A tyrosine on a loop of the MutT-like protein from Photobacterium is the landmark of this binding site. With the leucine and proline that follow it, it offers a largely nonpolar surface to a 94-residue helical minibinder, whose fourth helix also crosses a region rich in charged side chains.

Target sequence: MSPRLSIRAVFYKDDKILLCKHHDDRGFWYITPGGGVEHGETLEDAFHREIKEEVGLQAEMGKVLCIRDLISDRQPTSYLPNHFHQVEIFVEGINPIFTHEPHKMDPAQIGYEWIKLDDLPSLLFFPSSLVDIFQHKNFSNIYLGHKL

Starting binder: GIEVLGDLIERTREVLANVDDPEVDRLYRDFEAAARRFIRALEDGAPQAEIDRANKEYSQAFIRLMRYMEANHGRVADRIYDAYGYLLDRFNNE

Folding the sequences together gives this model.
Amino acid sequence: MSPRLSIRAVFYKDDKILLCKHHDDRGFWYITPGGGVEHGETLEDAFHREIKEEVGLQAEMGKVLCIRDLISDRQPTSYLPNHFHQVEIFVEGINPIFTHEPHKMDPAQIGYEWIKLDDLPSLLFFPSSLVDIFQHKNFSNIYLGHKL
Amino acid sequence: GIEVLGDLIERTREVLANVDDPEVDRLYRDFEAAARRFIRALEDGAPQAEIDRANKEYSQAFIRLMRYMEANHGRVADRIYDAYGYLLDRFNNE
């Protein structure tokens, strides 16, 4: 099974970050808009498709902010299936314009929200290991390696 | 912990709920059965060889399901991968 390539959109506005809000038995949790790159798509194609679907917006894709590997075989105590391997590319989103209602593909996604960066450490934000980088916009190291 | 397996089973079922494809139904049932055998082996403290076999069967059932989903239901496959990534992140940081 080949590694999954995924694109994530990072929107900042007035010391806030735009996150998709989810709810499950463990409470609310938050993730940047985004998802897998489909065969035949560029990163920019996937960026536009995902933000339209999940948040209902159009935007410009800016620079790559950071990249991480997520590899289950390096975490043998996880109990998740072996051979899960994902590369996540986080890109800047610029000038968002909300144009329509999002198409919910995931039953757990209940909406989106502008979250104050000061509040980010107190939320279930994923990827949780990158909270400090996103809170402080510290993108000096683009490639982060395997990072949970 | 072991509860992540239950979460993955439920999350996958929810994502697949509106997919009208008998092969998806069969592959999901195989995946769920293998996952529940792995859970039981862990909870019962089975011999390590039995735990390893159950883990392999569970991982292989997941791979077969996801290969079919990628080929036939690519957008739904993405939602499953997102759920898996979230669970991997959440439970390795707890």
């Amino acid at each position: 099974m080949s590694p999954r390539l995924s694109i994530r959109a990072v929107f900042y506005k007035d010391d806030k970050i735009l996150l998709c809000k989810h709810h499950d038995d463990r409470g609310f949790w938050y993730i940047t808009p985004g998802g897998g790159v489909e065969h035949g798509e560029t990163l920019e194609d996937a960026f536009h498709r995902e933000i339209k679907e999940e948040v209902g917006l159009q935007a410009e894709m800016g620079k790559v902010l950071c990249i991480r590997d997520l590899i289950s075989d390096r975490q043998p105590t996880s109990y998740l299936p072996n051979h899960f391997h994902q590369v996540e590319i986080f890109v800047e989103g610029i000038n968002p314009i909300f144009t329509h209602e999002p198409h919910k593909m995931d039953p757990a996604q209940i909406g989106y929200e502008w979250i104050k960066l000061d509040d980010l450490p107190s939320l279930l934000f994923f990827p949780s290991s990158l909270v400090d980088i996103f809170q402080h916009k510290n993108f000096s190291n683009i490639y982060l390696g395997h990072k949970l | 912990g072991i509860e992540v397996l239950g979460d993955l089973i439920e999350r996958t079922r929810e994502v697949l709920a509106n997919v009208d494809d008998p092969e998806v139904d069969r592959l999901y049932r195989d995946f769920e059965a293998a996952a529940r055998r792995f859970i039981r082996a862990l909870e019962d403290g089975a011999p390590q060889a039995e735990i390893d076999r159950a883990n392999k069967e569970y991982s292989q059932a997941f791979i077969r399901l996801m290969r079919y989903m990628e080929a036939n239901h690519g957008r739904v496959a993405d939602r499953i991968y997102d759920a898996y990534g979230y669970l991997l992140d959440r439970f390795n940081n707890e």

Every structure and every effect on binding described here comes from computer modelling, and none is measured. Each variant makes one swap in the incumbent, the best design so far, and the swap is carried forward only if the variant ranks higher.

## Variant 1: Y86F

Y86F, in helix 4, leaves the ranking essentially unchanged. Binder Tyr86 rests against target Trp29, and phenylalanine keeps that contact while also reaching target Phe126. The hydroxyl appears dispensable, but the starting design remains the incumbent.

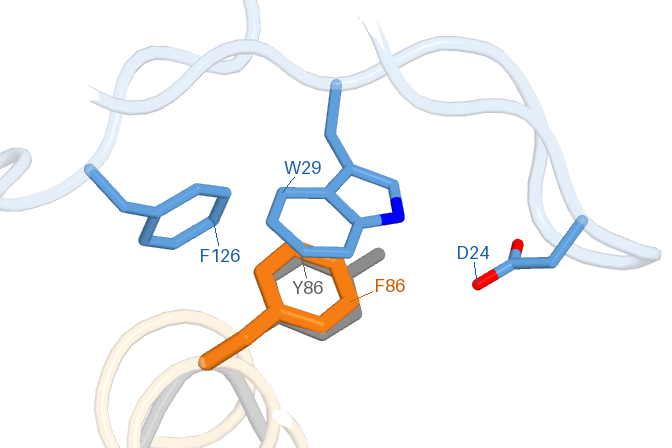
Y86F beside target Trp29 and Phe126, with the old side chain in gray, the new one in orange and target residues in blue. Only one of the repeated predictions is pictured each time, with dashes for its possible hydrogen bonds; the text follows the consensus of the predictions, so the two can differ.

## Variant 2: D7T

The helix 1 swap D7T is expected to have little effect on affinity. Binder Asp7 forms a salt bridge with target Arg26, whereas threonine finds no lasting partner. Salt bridges often contribute little when water competes for both charges, which may be the case here.

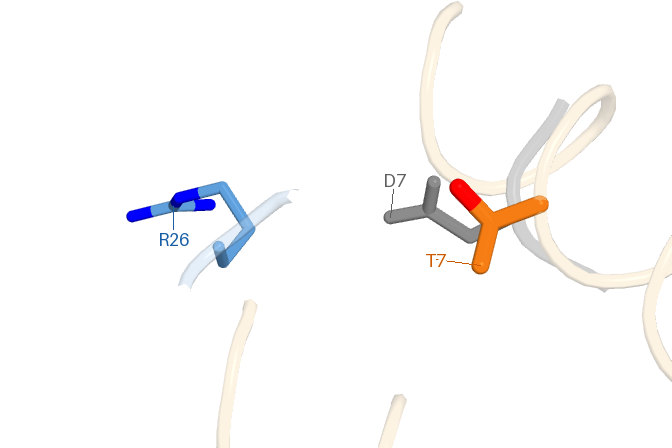
D7T shown with target Arg26.

## Variant 3: S59R

With S59R in helix 3, the design ranks about level with the incumbent. Serine only grazes target Pro81 and Asn82. The longer arginine lies against Pro81 and hydrogen-bonds to Asn82 and the backbone of target Ser78. The cost of ordering such a flexible side chain may cancel these gains.

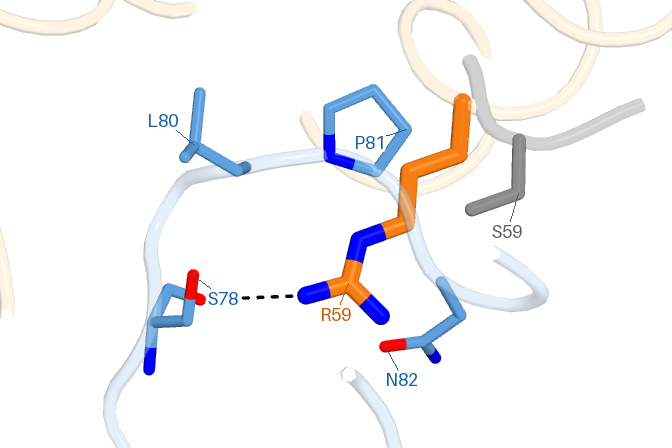
S59R with target Ser78, Leu80, Pro81 and Asn82.

## Variant 4: R79E

R79E, in helix 4, ranks far lower and is dropped. Binder Arg79 lies against target Met105 and Asp106. The variant cannot be placed reliably on the target, so its contacts are unknown. A reasonable inference is that reversing the charge sets up repulsion with Asp106.

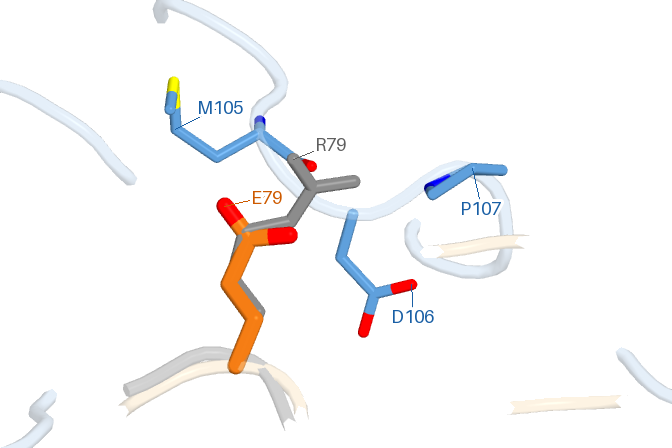
R79E overlaid on the earlier design's pose, with target Met105, Asp106 and Pro107.

## Variant 5: E3D

Predicted affinity holds steady with E3D, in helix 1. Glutamate lies along target Arg26 and pairs with its charge, while aspartate, one methylene shorter, scarcely reaches it. As with D7T, a salt bridge from this helix to Arg26 seems expendable.

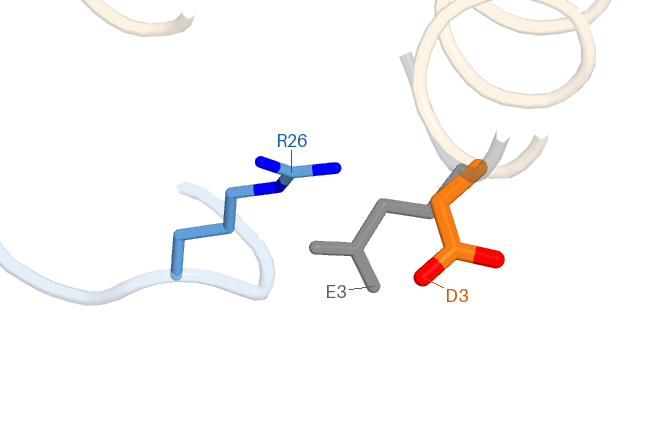
E3D shown with target Arg26.

## Variant 6: R90P

R90P, late in helix 4, ranks about the same as the incumbent. Binder Arg90 presses against the similarly charged target Arg26. Proline meets target Leu148 instead, but binder Asn92 loses Leu148 and binder Asn93 loses its hydrogen bond to target Ser128. Relief of repulsion may be offset by proline disturbing the helix end.

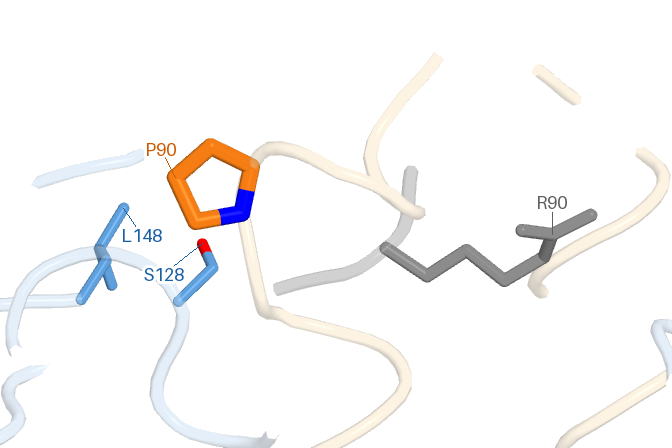
R90P with target Ser128 and Leu148, the old binder overlaid on the new pose.

## Variant 7: F91Q

F91Q, in helix 4, is expected to enhance affinity, and this variant becomes the incumbent. Phenylalanine makes no consistent target contact, whereas glutamine hydrogen-bonds to the backbone of target Thr77. Binder Arg90 also gains a salt bridge to target Asp24. An amide probably suits this position because it can pair with the loop's polar backbone groups.

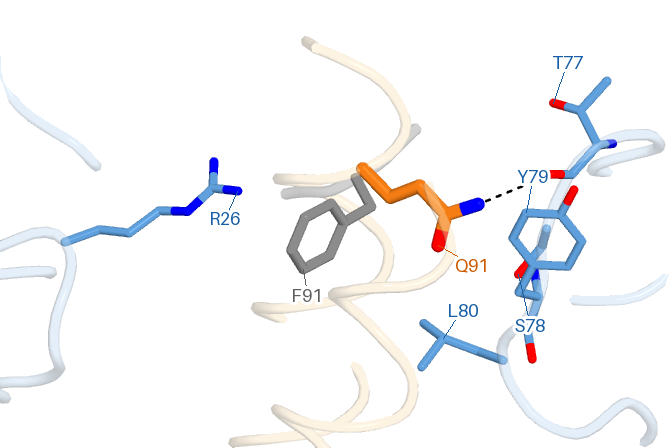
F91Q with target Arg26 and the loop from Thr77 to Leu80.

## Variant 8: A83V

The helix 4 swap A83V ranks higher and is kept alongside F91Q. Alanine has no persistent target contact, and valine merely brushes target Trp29. Elsewhere, binder Tyr58 gains contact with target Leu80 and binder Ser59 with target Asn82, while binder Arg11 loses its salt bridge to target Asp106. The binder may settle differently, but the contacts do not clearly explain the gain.

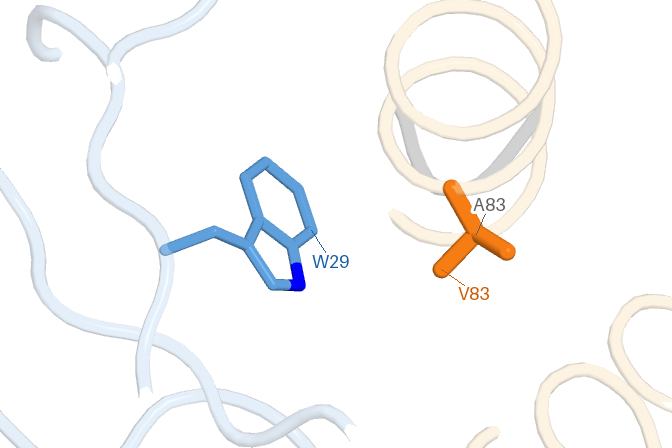
A83V shown with target Trp29.

## Variant 9: D78I

D78I, in helix 4, is expected to reduce affinity sharply and is discarded. Although close to target Glu50, binder Asp78 forms a salt bridge with target Arg4, sits against Gly35 and hydrogen-bonds to the Gly36 backbone. The variant yields no trustworthy binding geometry. Isoleucine can supply neither polar interaction, and its branched bulk may fit poorly against the glycines.

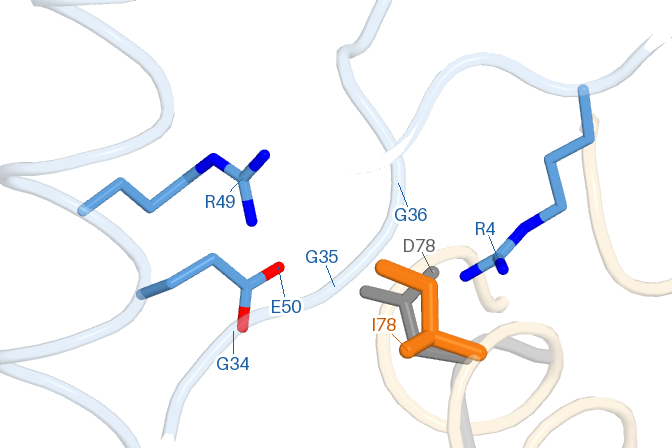
D78I overlaid on the earlier design's pose, with target Arg4, Gly35, Gly36 and Glu50.

## Variant 10: K56E

With K56E in helix 3, the design ranks higher, so the swap joins F91Q and A83V in the incumbent. Lysine has no regular partner on the target, but glutamate hydrogen-bonds to target His83. Binder Gln91 also gains a hydrogen bond to the backbone of target Tyr79. A carboxylate is a good acceptor for a histidine ring, which plausibly helps secure this loop.

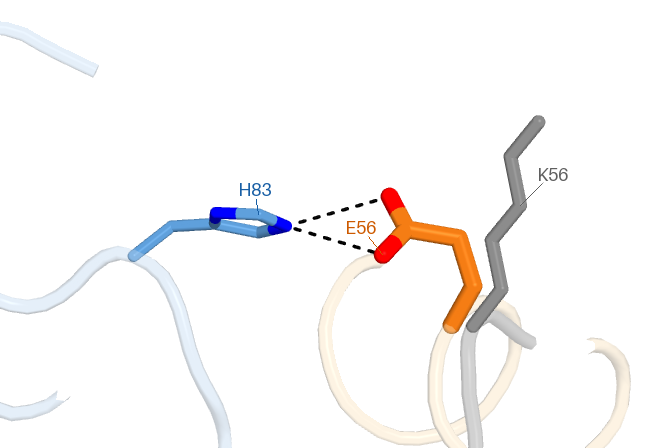
K56E shown with target His83.

## Variant 11: Y81W

Y81W, in helix 4, makes no appreciable difference to the ranking. Tyrosine lies against target Arg4 and Phe84, and tryptophan retains both while extending to target Met1. Binder Glu70 also pairs with Arg4. The larger ring is accommodated without evident benefit.

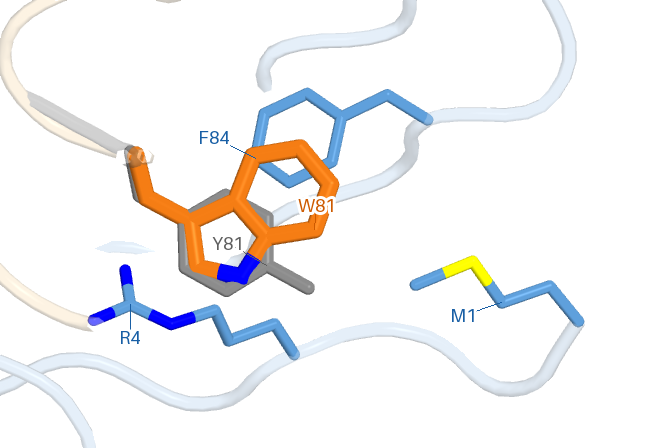
Y81W with target Met1, Arg4 and Phe84.

## Variant 12: Y81L

At the same position, Y81L ranks on a par with the incumbent. Leucine touches target Arg4 and Phe84, as tyrosine does. Since tyrosine, tryptophan and leucine fare alike, nonpolar bulk seems sufficient here, with or without an aromatic ring. Binder Tyr81 stays.

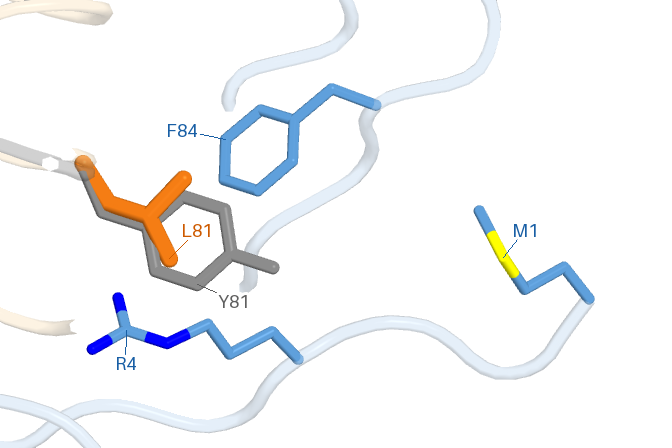
Y81L with target Met1, Arg4 and Phe84.

## Variant 13: L5I

Little change in affinity is expected from L5I, in helix 1. Leucine and isoleucine both rest on target Tyr79. Binder Val4 gains contact with that tyrosine, while binder Gln91 loses its hydrogen bond to the Tyr79 backbone. This spot appears to accept either branching pattern.

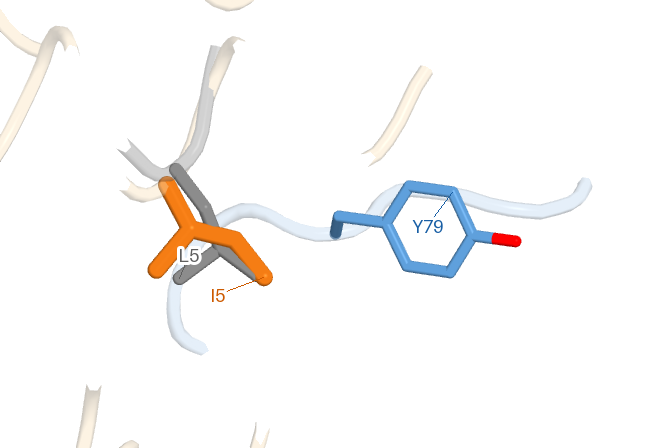
L5I shown with target Tyr79.

## Variant 14: L5T

L5T puts a polar residue at that position and neither raises nor lowers the ranking noticeably. Threonine replaces leucine's nonpolar contact with target Tyr79 by a hydrogen bond to its backbone. One interaction may compensate for the other, and the incumbent keeps Leu5.

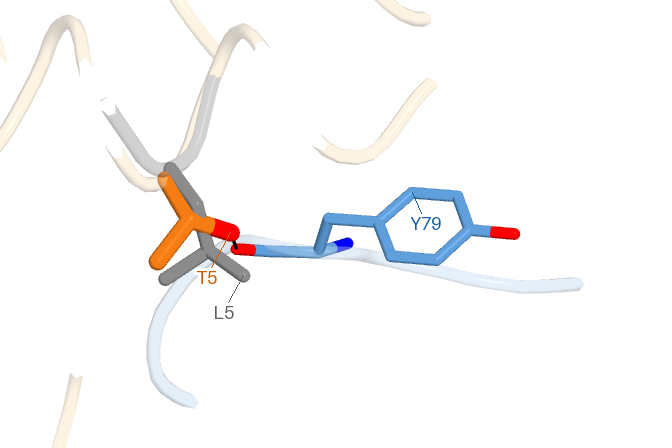
L5T shown with target Tyr79.

## Variant 15: E94P

E94P, at the binder's C-terminus, ranks roughly even with the incumbent. Glutamate forms a salt bridge with target Arg26, and proline has no stable target contact. Once again, losing a charge pair with Arg26 carries no clear penalty, perhaps because chain ends tend to be mobile.

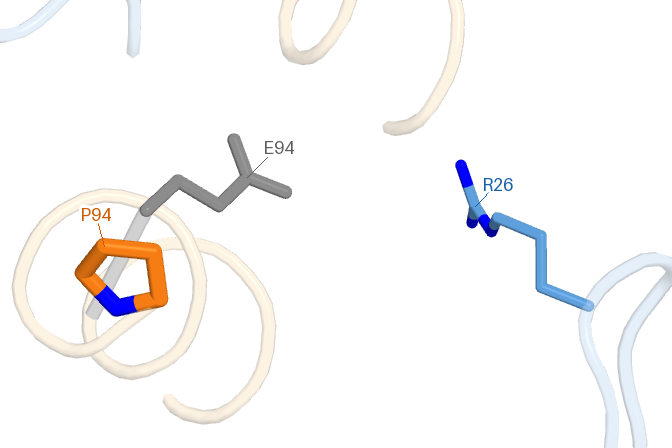
E94P shown with target Arg26.

## Variant 16: V4F

The helix 1 swap V4F leaves predicted affinity about where it is. Valine contacts target Leu80, while phenylalanine lies against target Arg26. Binder Asp7 gains a salt bridge to Arg26, and binder Arg90 loses its own to target Asp24. This looks like an exchange of interactions of similar worth.

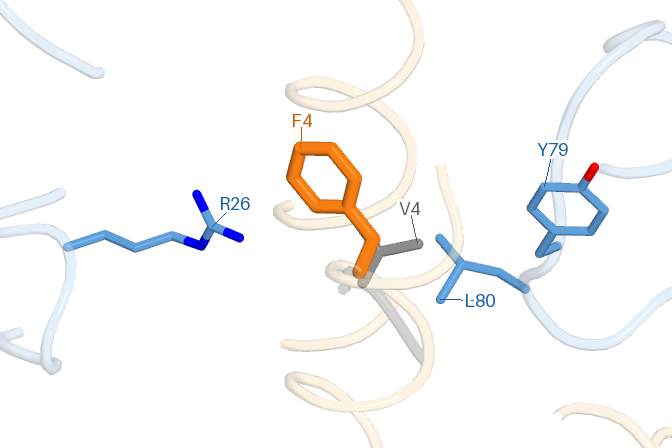
V4F with target Arg26, Tyr79 and Leu80.

## Variant 17: E94W

With E94W at the C-terminus, the ranking is effectively a tie. Tryptophan gives up the salt bridge to target Arg26 and settles against target Leu124 and Ser128. Acid, proline and large aromatic all perform similarly, suggesting that this position contributes little.

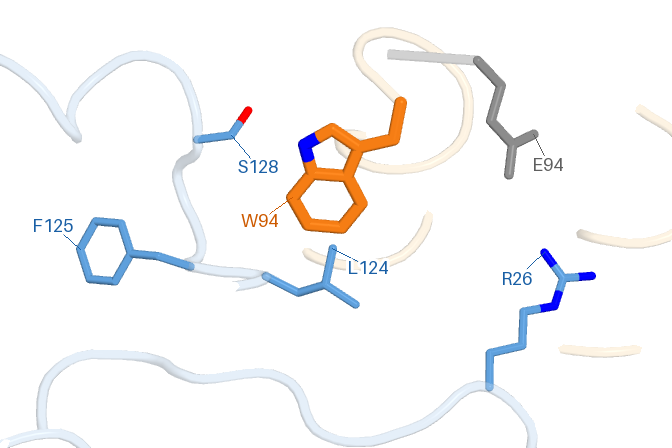
E94W with target Arg26, Leu124, Phe125 and Ser128.

## Variant 18: R11M

R11M, in helix 1, is expected to be roughly neutral for affinity. Arginine hydrogen-bonds to the backbone of target His23 and forms a salt bridge with target Asp24. Methionine stays against Asp24 but makes neither polar interaction. Those bonds may matter little, or new contacts between binder Arg75 and target Lys104 may compensate.

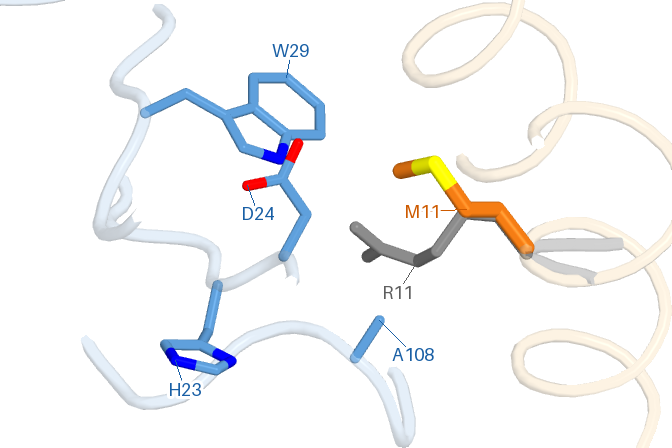
R11M with target His23, Asp24, Trp29 and Ala108.

## The final design

The best design overall carries F91Q, A83V and K56E. It ranks far higher than the start, and its interface is predicted with confidence.

Final binder: GIEVLGDLIERTREVLANVDDPEVDRLYRDFEAAARRFIRALEDGAPQAEIDRANEEYSQAFIRLMRYMEANHGRVADRIYDVYGYLLDRQNNE

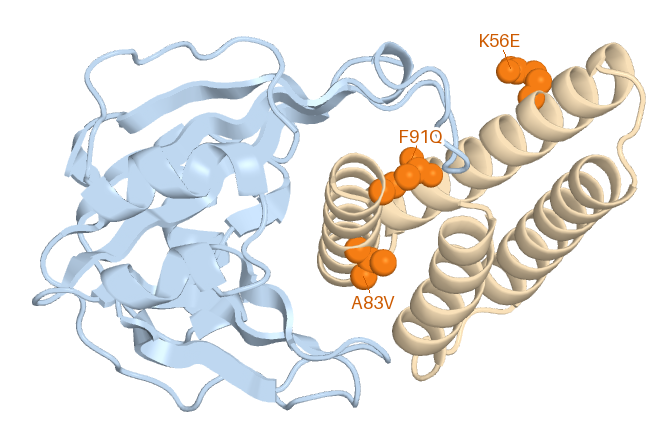
The final complex, with the target in pale blue, the binder in pale orange and side chains that differ from the start as orange spheres.

## What this target wants

The predictions favor a binder that surrounds target Tyr79, Leu80 and Pro81 with nonpolar and aromatic side chains. Binder Leu8, Phe38, Leu42, Tyr58, Phe62, Tyr84, Leu87 and Leu88 supply much of this surface, although no variant tests them individually. Along the same loop, polar partners are preferred: glutamate at binder position 56 for target His83, and glutamine at 91, which in the final model hydrogen-bonds to target Ser78 and the Tyr79 backbone. Valine is favored over alanine at binder position 83, for reasons that remain uncertain.

In the charged region, the predictions favor keeping binder Asp78 for target Arg4 and the Gly36 backbone. They also favor arginine over glutamate at binder position 79, even though its contacts shift between models. Binder Arg75 pairs with target Glu50, Glu53 and Glu54, and binder Asp82 with target Arg8, though neither is varied. The changes to avoid are isoleucine at 78 and glutamate at 79.

Binder positions 3, 4, 5, 7, 11, 59, 81, 86, 90 and 94 tolerate the swaps tried, with only bulky, largely nonpolar residues sampled at 81 and 86. At these positions, an added contact or a salt bridge to target Arg26 is not enough in itself to raise predicted affinity.